Redesigning a minibinder for thioredoxin domain-containing protein 12

The starting design is a helical minibinder of 77 residues that rests its second and third helices against thioredoxin domain-containing protein 12, at a site made mostly of loops.

Target: MAGYSSCLAVAFLSVFVQRAWTADGAGNGLGELYEWHTLEEGLQLTQKTGKPLMLIIHKSWCGACKALKPKFAGSAAALELSKHFVMVNTMDKEEPKESKYEPDGGYIPRILFIDSKGDVRPEIYNKNGNPDYKFFYHDDKTIVESMKQAKELLTAQTDRGNEL

Starting binder: QSLEELLEEAFRLMAEFIETGDEEVKQQVHATMDKMNAQATEEEKQAVWRLENIFNPIVDAVEERFEAQEGGSAANQ

Predicted starting complex, target first:
Amino acid sequence: MAGYSSCLAVAFLSVFVQRAWTADGAGNGLGELYEWHTLEEGLQLTQKTGKPLMLIIHKSWCGACKALKPKFAGSAAALELSKHFVMVNTMDKEEPKESKYEPDGGYIPRILFIDSKGDVRPEIYNKNGNPDYKFFYHDDKTIVESMKQAKELLTAQTDRGNEL
Amino acid sequence: QSLEELLEEAFRLMAEFIETGDEEVKQQVHATMDKMNAQATEEEKQAVWRLENIFNPIVDAVEERFEAQEGGSAANQ
């Protein structure tokens, strides 16, 4: 009795979730539980708060981006870590054009970490990925590893500055 | 349709998009890439995603070129 009701509920929920991800707000499919800012707002906030900025550059049509989005959106570890960052994503025409946002090329997706001075910190990259595509992440586990490194390195620099 | 046939179709459509800037042709490129991703094995996905990385800057450059020709300013929205 309950079995066929569960199948109908799962089917209906699957359609609803798919529509929500394609019509998303500020998260653009990366998850709405994160506190998203525009890049301009985010750069001002990172300077004001001393928190590092995490930038996710993606395209709406990109298969690798589409594959990453539900993994990132569903990551409890990334969500918890995100509290220590100014979270920014840019989709499609929002993509920043300055060369500093393309340290090893303009491929998508790219995830970059930016310190409170607004400098991209390319030493934080996917160390377990393809070295020709350093800022390319396929899953949330490797993203979480880089977030941990960024929090320690970039927040520690802020703390050291206050001590001096 | 085989992955190789889809690859050939993707390049043909991209060449047409480069010449025309046509939004419908861009959507056909997207649809072809979606078919490739849907049938690719995990190993094949790396090659498909490298192709996407080749196409991404091209799409951006084409759109910027045709937007500059159409009037030089972004439409309000």

From helix 2, the binder's H30 lies against target W61, and D34 forms a salt bridge with target K66. From helix 3, W49 touches target A64, F136 and H138, while E52 hydrogen bonds to the target backbone at G63 and A64, and N53 does so at I108. Further along, N56 leans on target K59 and W61, and D60 and E64 pair with target K59 and K97, respectively.

All structures and outcomes here are computed rather than measured, with each outcome reflecting how a structure prediction model scores the interface. Each variant changes the binder and is compared with the baseline, the best design so far.

What does E52Y/N56E do? Result: a predicted loss. Tyrosine replaces a glutamate that bonds to the target backbone, and a negative charge arrives beside target W61. Either could matter, but the model cannot place this variant reliably.

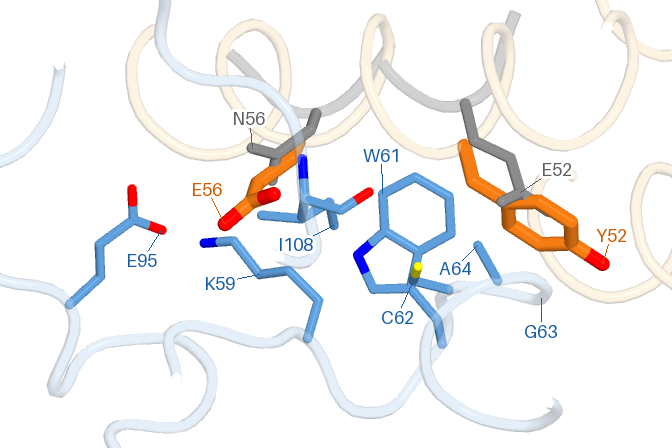
E52Y/N56E near target K59, W61 and G63, with old side chains in gray, new ones in orange and target residues in blue. These views use one predicted model apiece and draw its polar contacts as dashes; the description keeps to bonds found in a majority of the models.

How does D60T/E67R fare? Result: it is predicted to diminish binding. Threonine cannot keep the salt bridge to target K59, and arginine brings positive charge near target K93. Poorer charge matching is plausible, though the pose is uncertain.

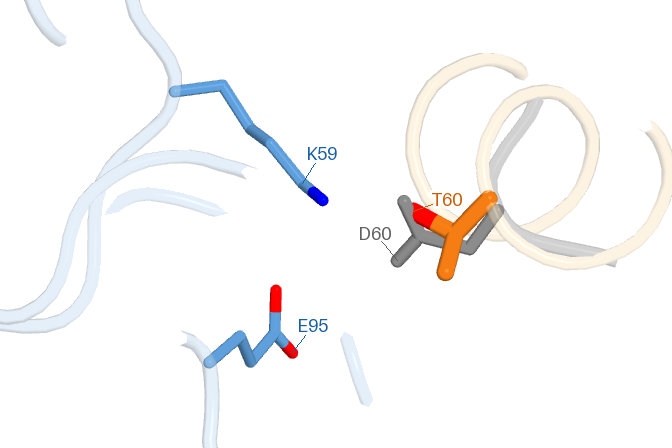
D60T beside target K59 and E95.

What about H30W/E52K? Result: inferior by the score. A larger ring replaces the histidine against target W61, and lysine cannot accept hydrogen bonds as E52 does. No dependable structure shows which matters.

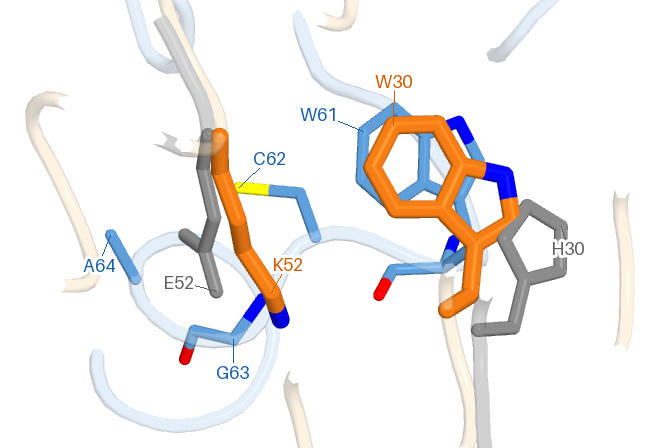
H30W/E52K with target W61, C62, G63 and A64.

What happens with H30L/E63W? Result: the pair is predicted to be deleterious. It removes the ring lying on target W61 and adds bulk at a position with no stable contact. The new contacts are unresolved.

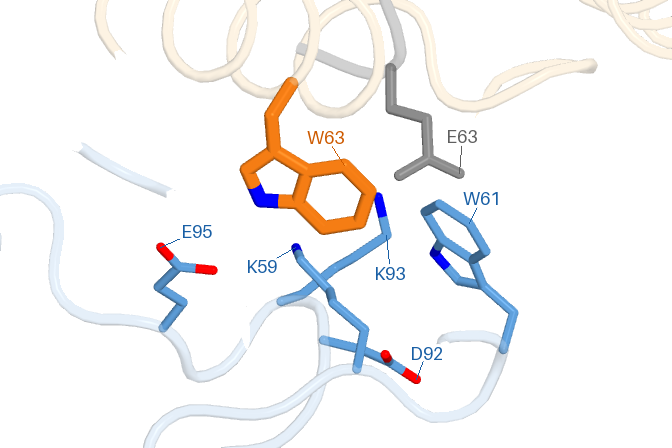
E63W near target K59, K93 and E95.

How does N53L/E63Y compare? Result: it is predicted to be neutral and is not kept. Leucine gives up the amide suited to bonding with the backbone of target I108, and tyrosine replaces an unengaged glutamate. With no trustworthy pose, the even outcome goes unexplained.

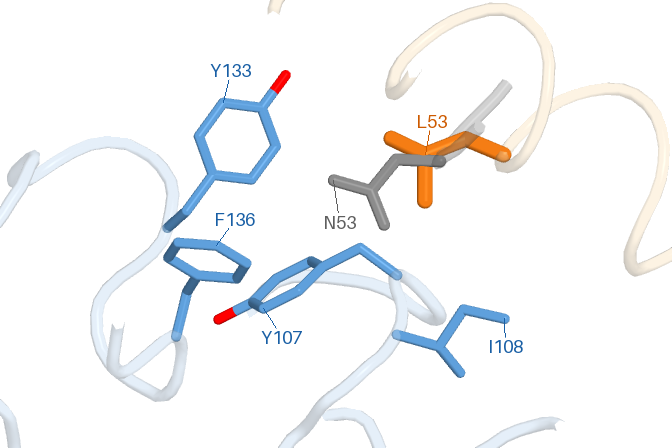
N53L beside target Y107 and I108.

What comes of D34Y/W49Y? Result: a predicted loss. The charge that pairs with target K66 disappears, and the ring against target F136 shrinks. Both are possible costs, although the binder's placement is doubtful.

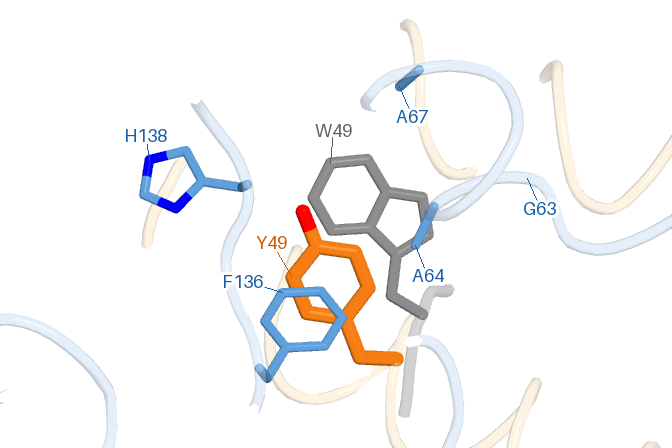
W49Y near target A64, F136 and H138.

And F55K/D60L? Result: this variant is predicted to diminish binding. Lysine replaces a ring that grazes target W61, while leucine removes the acid facing target K59. Where the new side chains settle is unclear.

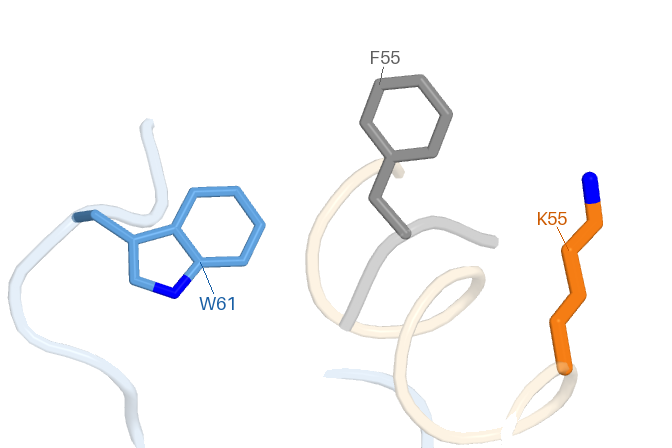
F55K beside target W61.

What does N37W do alone? Result: it is inferior by the score. The original asparagine on helix 2 only brushes target G63. The much larger tryptophan yields no reliable pose, so the cause stays open.

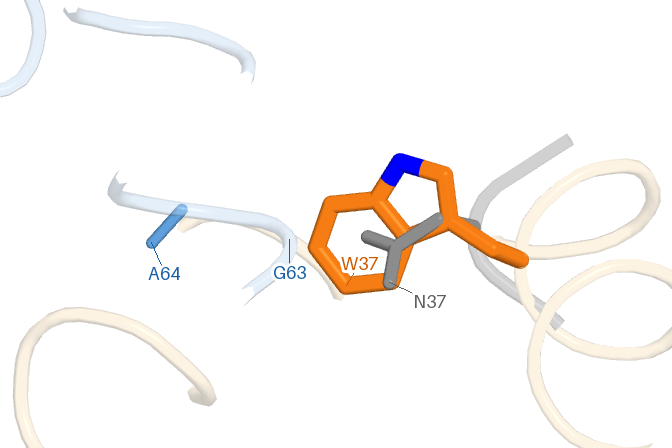
N37W near target G63 and A64.

What does F55Y do alone? Result: a large predicted gain, making it the new baseline. Where phenylalanine hardly reaches target W61, tyrosine rests against it. The binder's M33 also meets W61, and N56 trades its packing against target K59 for a hydrogen bond, while E52 loses its bond to target A64. Tyrosine adds only a hydroxyl, which may suit a partly exposed edge and help the helices settle around the target's tryptophan.

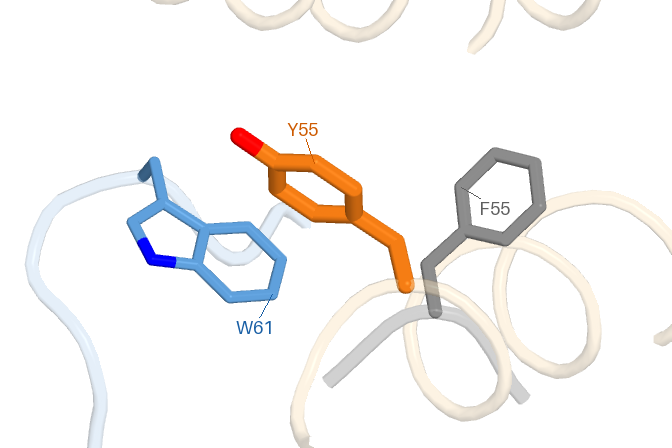
F55Y beside target W61.

How does D60P fare? Result: a large predicted loss. In the baseline, D60 forms salt bridges with target K59 and K97, despite the like charge of target E95 nearby. Proline removes the charge and tends to disrupt helices. Either could be responsible, and the pose is uncertain.

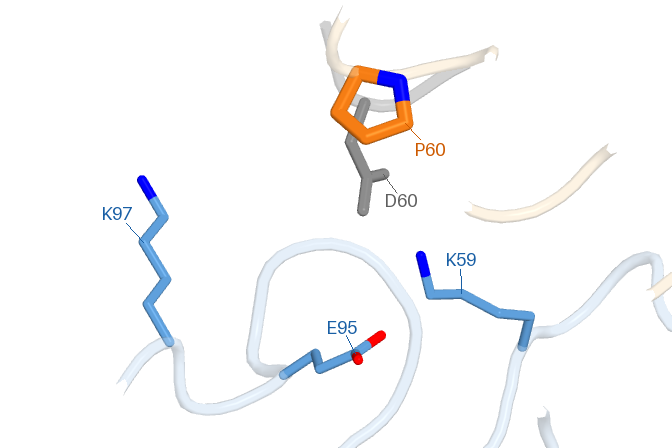
D60P with target K59, E95 and K97.

What about H30V/N56V? Result: it is predicted to diminish binding sharply. Both valines still touch target W61, but V56 cannot make the asparagine's hydrogen bonds to target K59 and the G106 backbone. The binder's M33 and E52 also slip off W61. The lost polar contacts are a likely cost, though the changes are not separated.

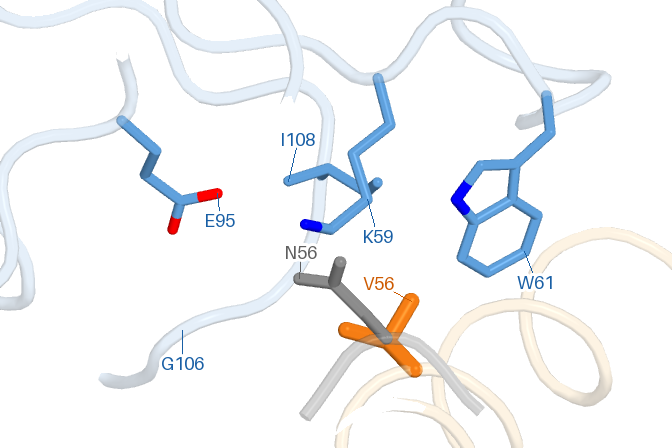
N56V among target K59, W61, G106 and I108.

What happens with N56M? Result: it is far inferior by the score. Methionine lies against target K59, W61, C62 and I108, but the asparagine's hydrogen bonds are gone. This single change suggests that nonpolar contact cannot substitute for them.

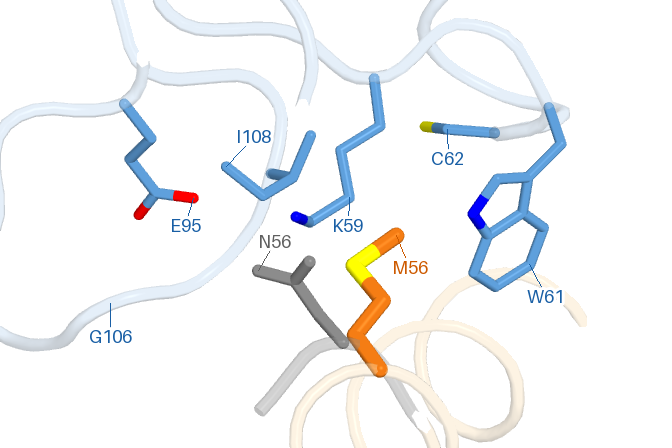
N56M among target K59, W61, C62 and I108.

How does N37M/E67D compare? Result: it is predicted to be strongly deleterious. Methionine gains contact with target G63, while the shorter aspartate loses the salt bridge that E67 makes to target K93 in this baseline. Reach may matter as well as charge, although neither change is tested alone.

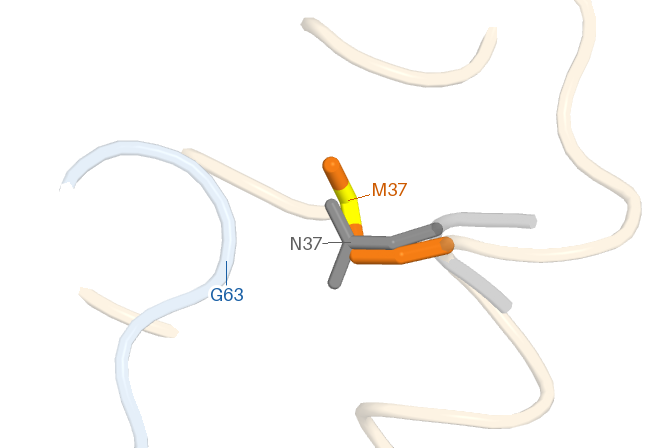
N37M beside target G63.

What comes of H30Y/N37T? Result: a large predicted loss. Y30 keeps contact with target W61, and T37 has no lasting partner. The binder's K26 now meets W61, but M33, E52 and Y55 all leave it, suggesting a poorer fit around that ring.

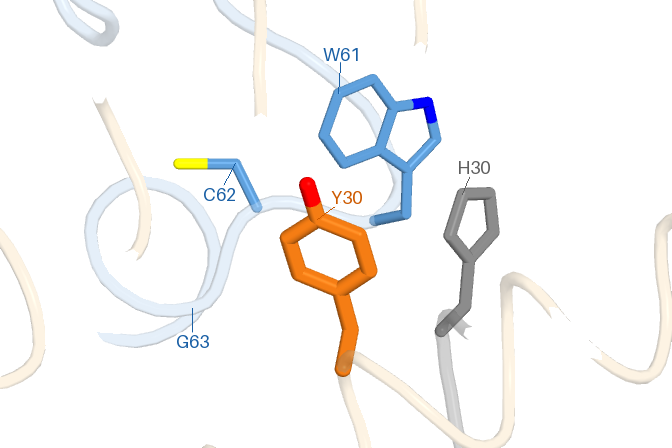
H30Y near target W61, C62 and G63.

And Q39I/E52Q? Result: it is predicted to boost binding, and both changes join the baseline. Position 39 has no stable target contact before or after. Glutamine keeps the glutamate's contact with target W61 and its bond to the G63 backbone, without the charge. The binder's W49 gains contacts with target Y107 and Y133 and a bond to the I108 backbone. A neutral amide may be easier to bury here, but the credit belongs to the pair.

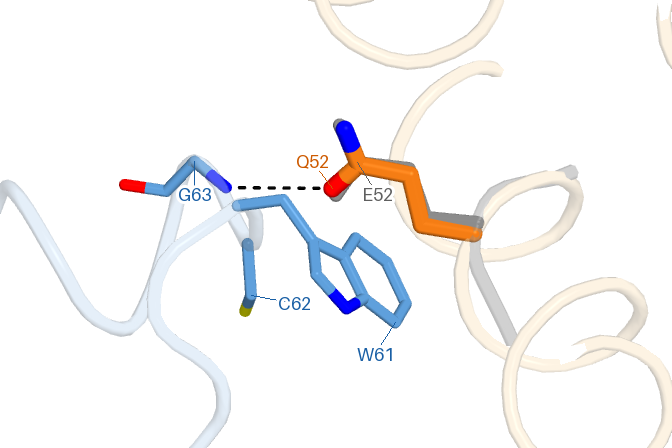
E52Q beside target W61, C62 and G63.

What does E24S/N56A do? Result: it is far inferior by the score. Position 24 stays out of regular contact. Alanine touches only target W61, giving up the asparagine's hydrogen bonds to target K59 and E95 and its contact with I108. That probably explains the loss, in line with the other replacements of N56.

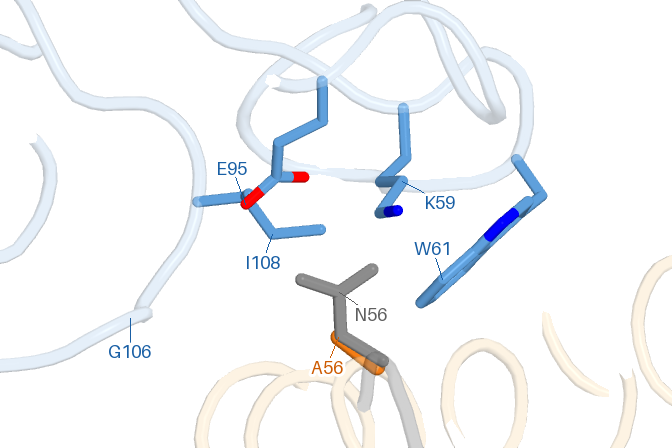
N56A among target K59, W61, E95 and I108.

How does N37W/T41N fare? Result: a predicted gain, and both changes are kept. Tryptophan covers target G63 and A64, where asparagine only skims G63, and loop position 41 has no steady partner either way. Such small target residues can leave room for a broad ring. Yet N37W alone is a predicted loss on the starting design, so any benefit seems to depend on the intervening changes, on T41N, or on both.

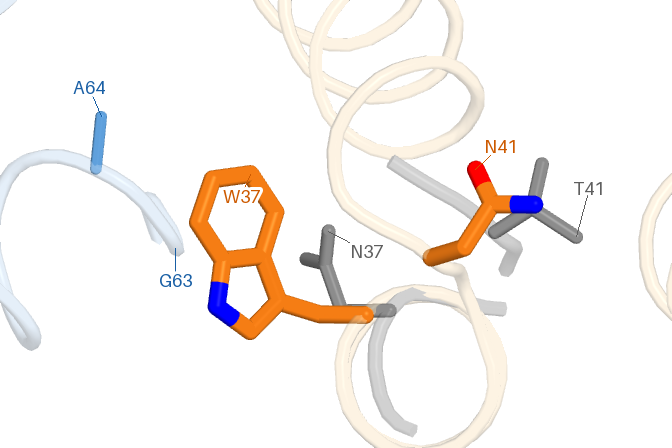
N37W/T41N with target G63 and A64.

The best design overall carries N37W/Q39I/T41N/E52Q/F55Y. It is far superior to the start by the score, and its interface is predicted with confidence.

Final binder: QSLEELLEEAFRLMAEFIETGDEEVKQQVHATMDKMWAIANEEEKQAVWRLQNIYNPIVDAVEERFEAQEGGSAANQ

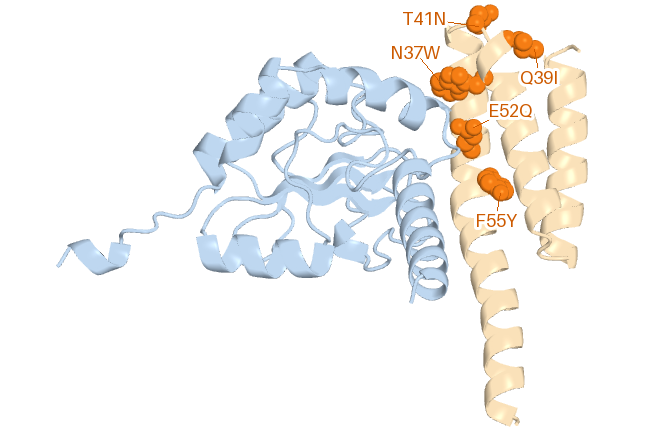
The final complex, with the target in pale blue, the binder in pale orange and side chains that differ from the start as orange spheres.

The predictions favor a binder that surrounds target W61, here with H30, M33, Q52, Y55, N56 and V59. Tyrosine at 55 is the clearest single gain. Asparagine at 56 appears to be preferred because it combines a close fit with hydrogen bonds. Amides at 52 and 53 bond to the target backbone, though 53 may tolerate change. Tryptophan at 49 meets the target's aromatic Y107, Y133 and F136, and tryptophan at 37 fits over target G63 and A64 in the final setting.

Around this core, the predictions favor acids facing the target's lysines: binder D34 with K66, D60 with K59 and K97, and E67 with K93. They argue against proline at 60 and against replacing N56. Less directly, since the evidence comes from paired changes, they also discourage replacing H30, placing lysine at 52 or 55, and removing or shortening those acidic side chains.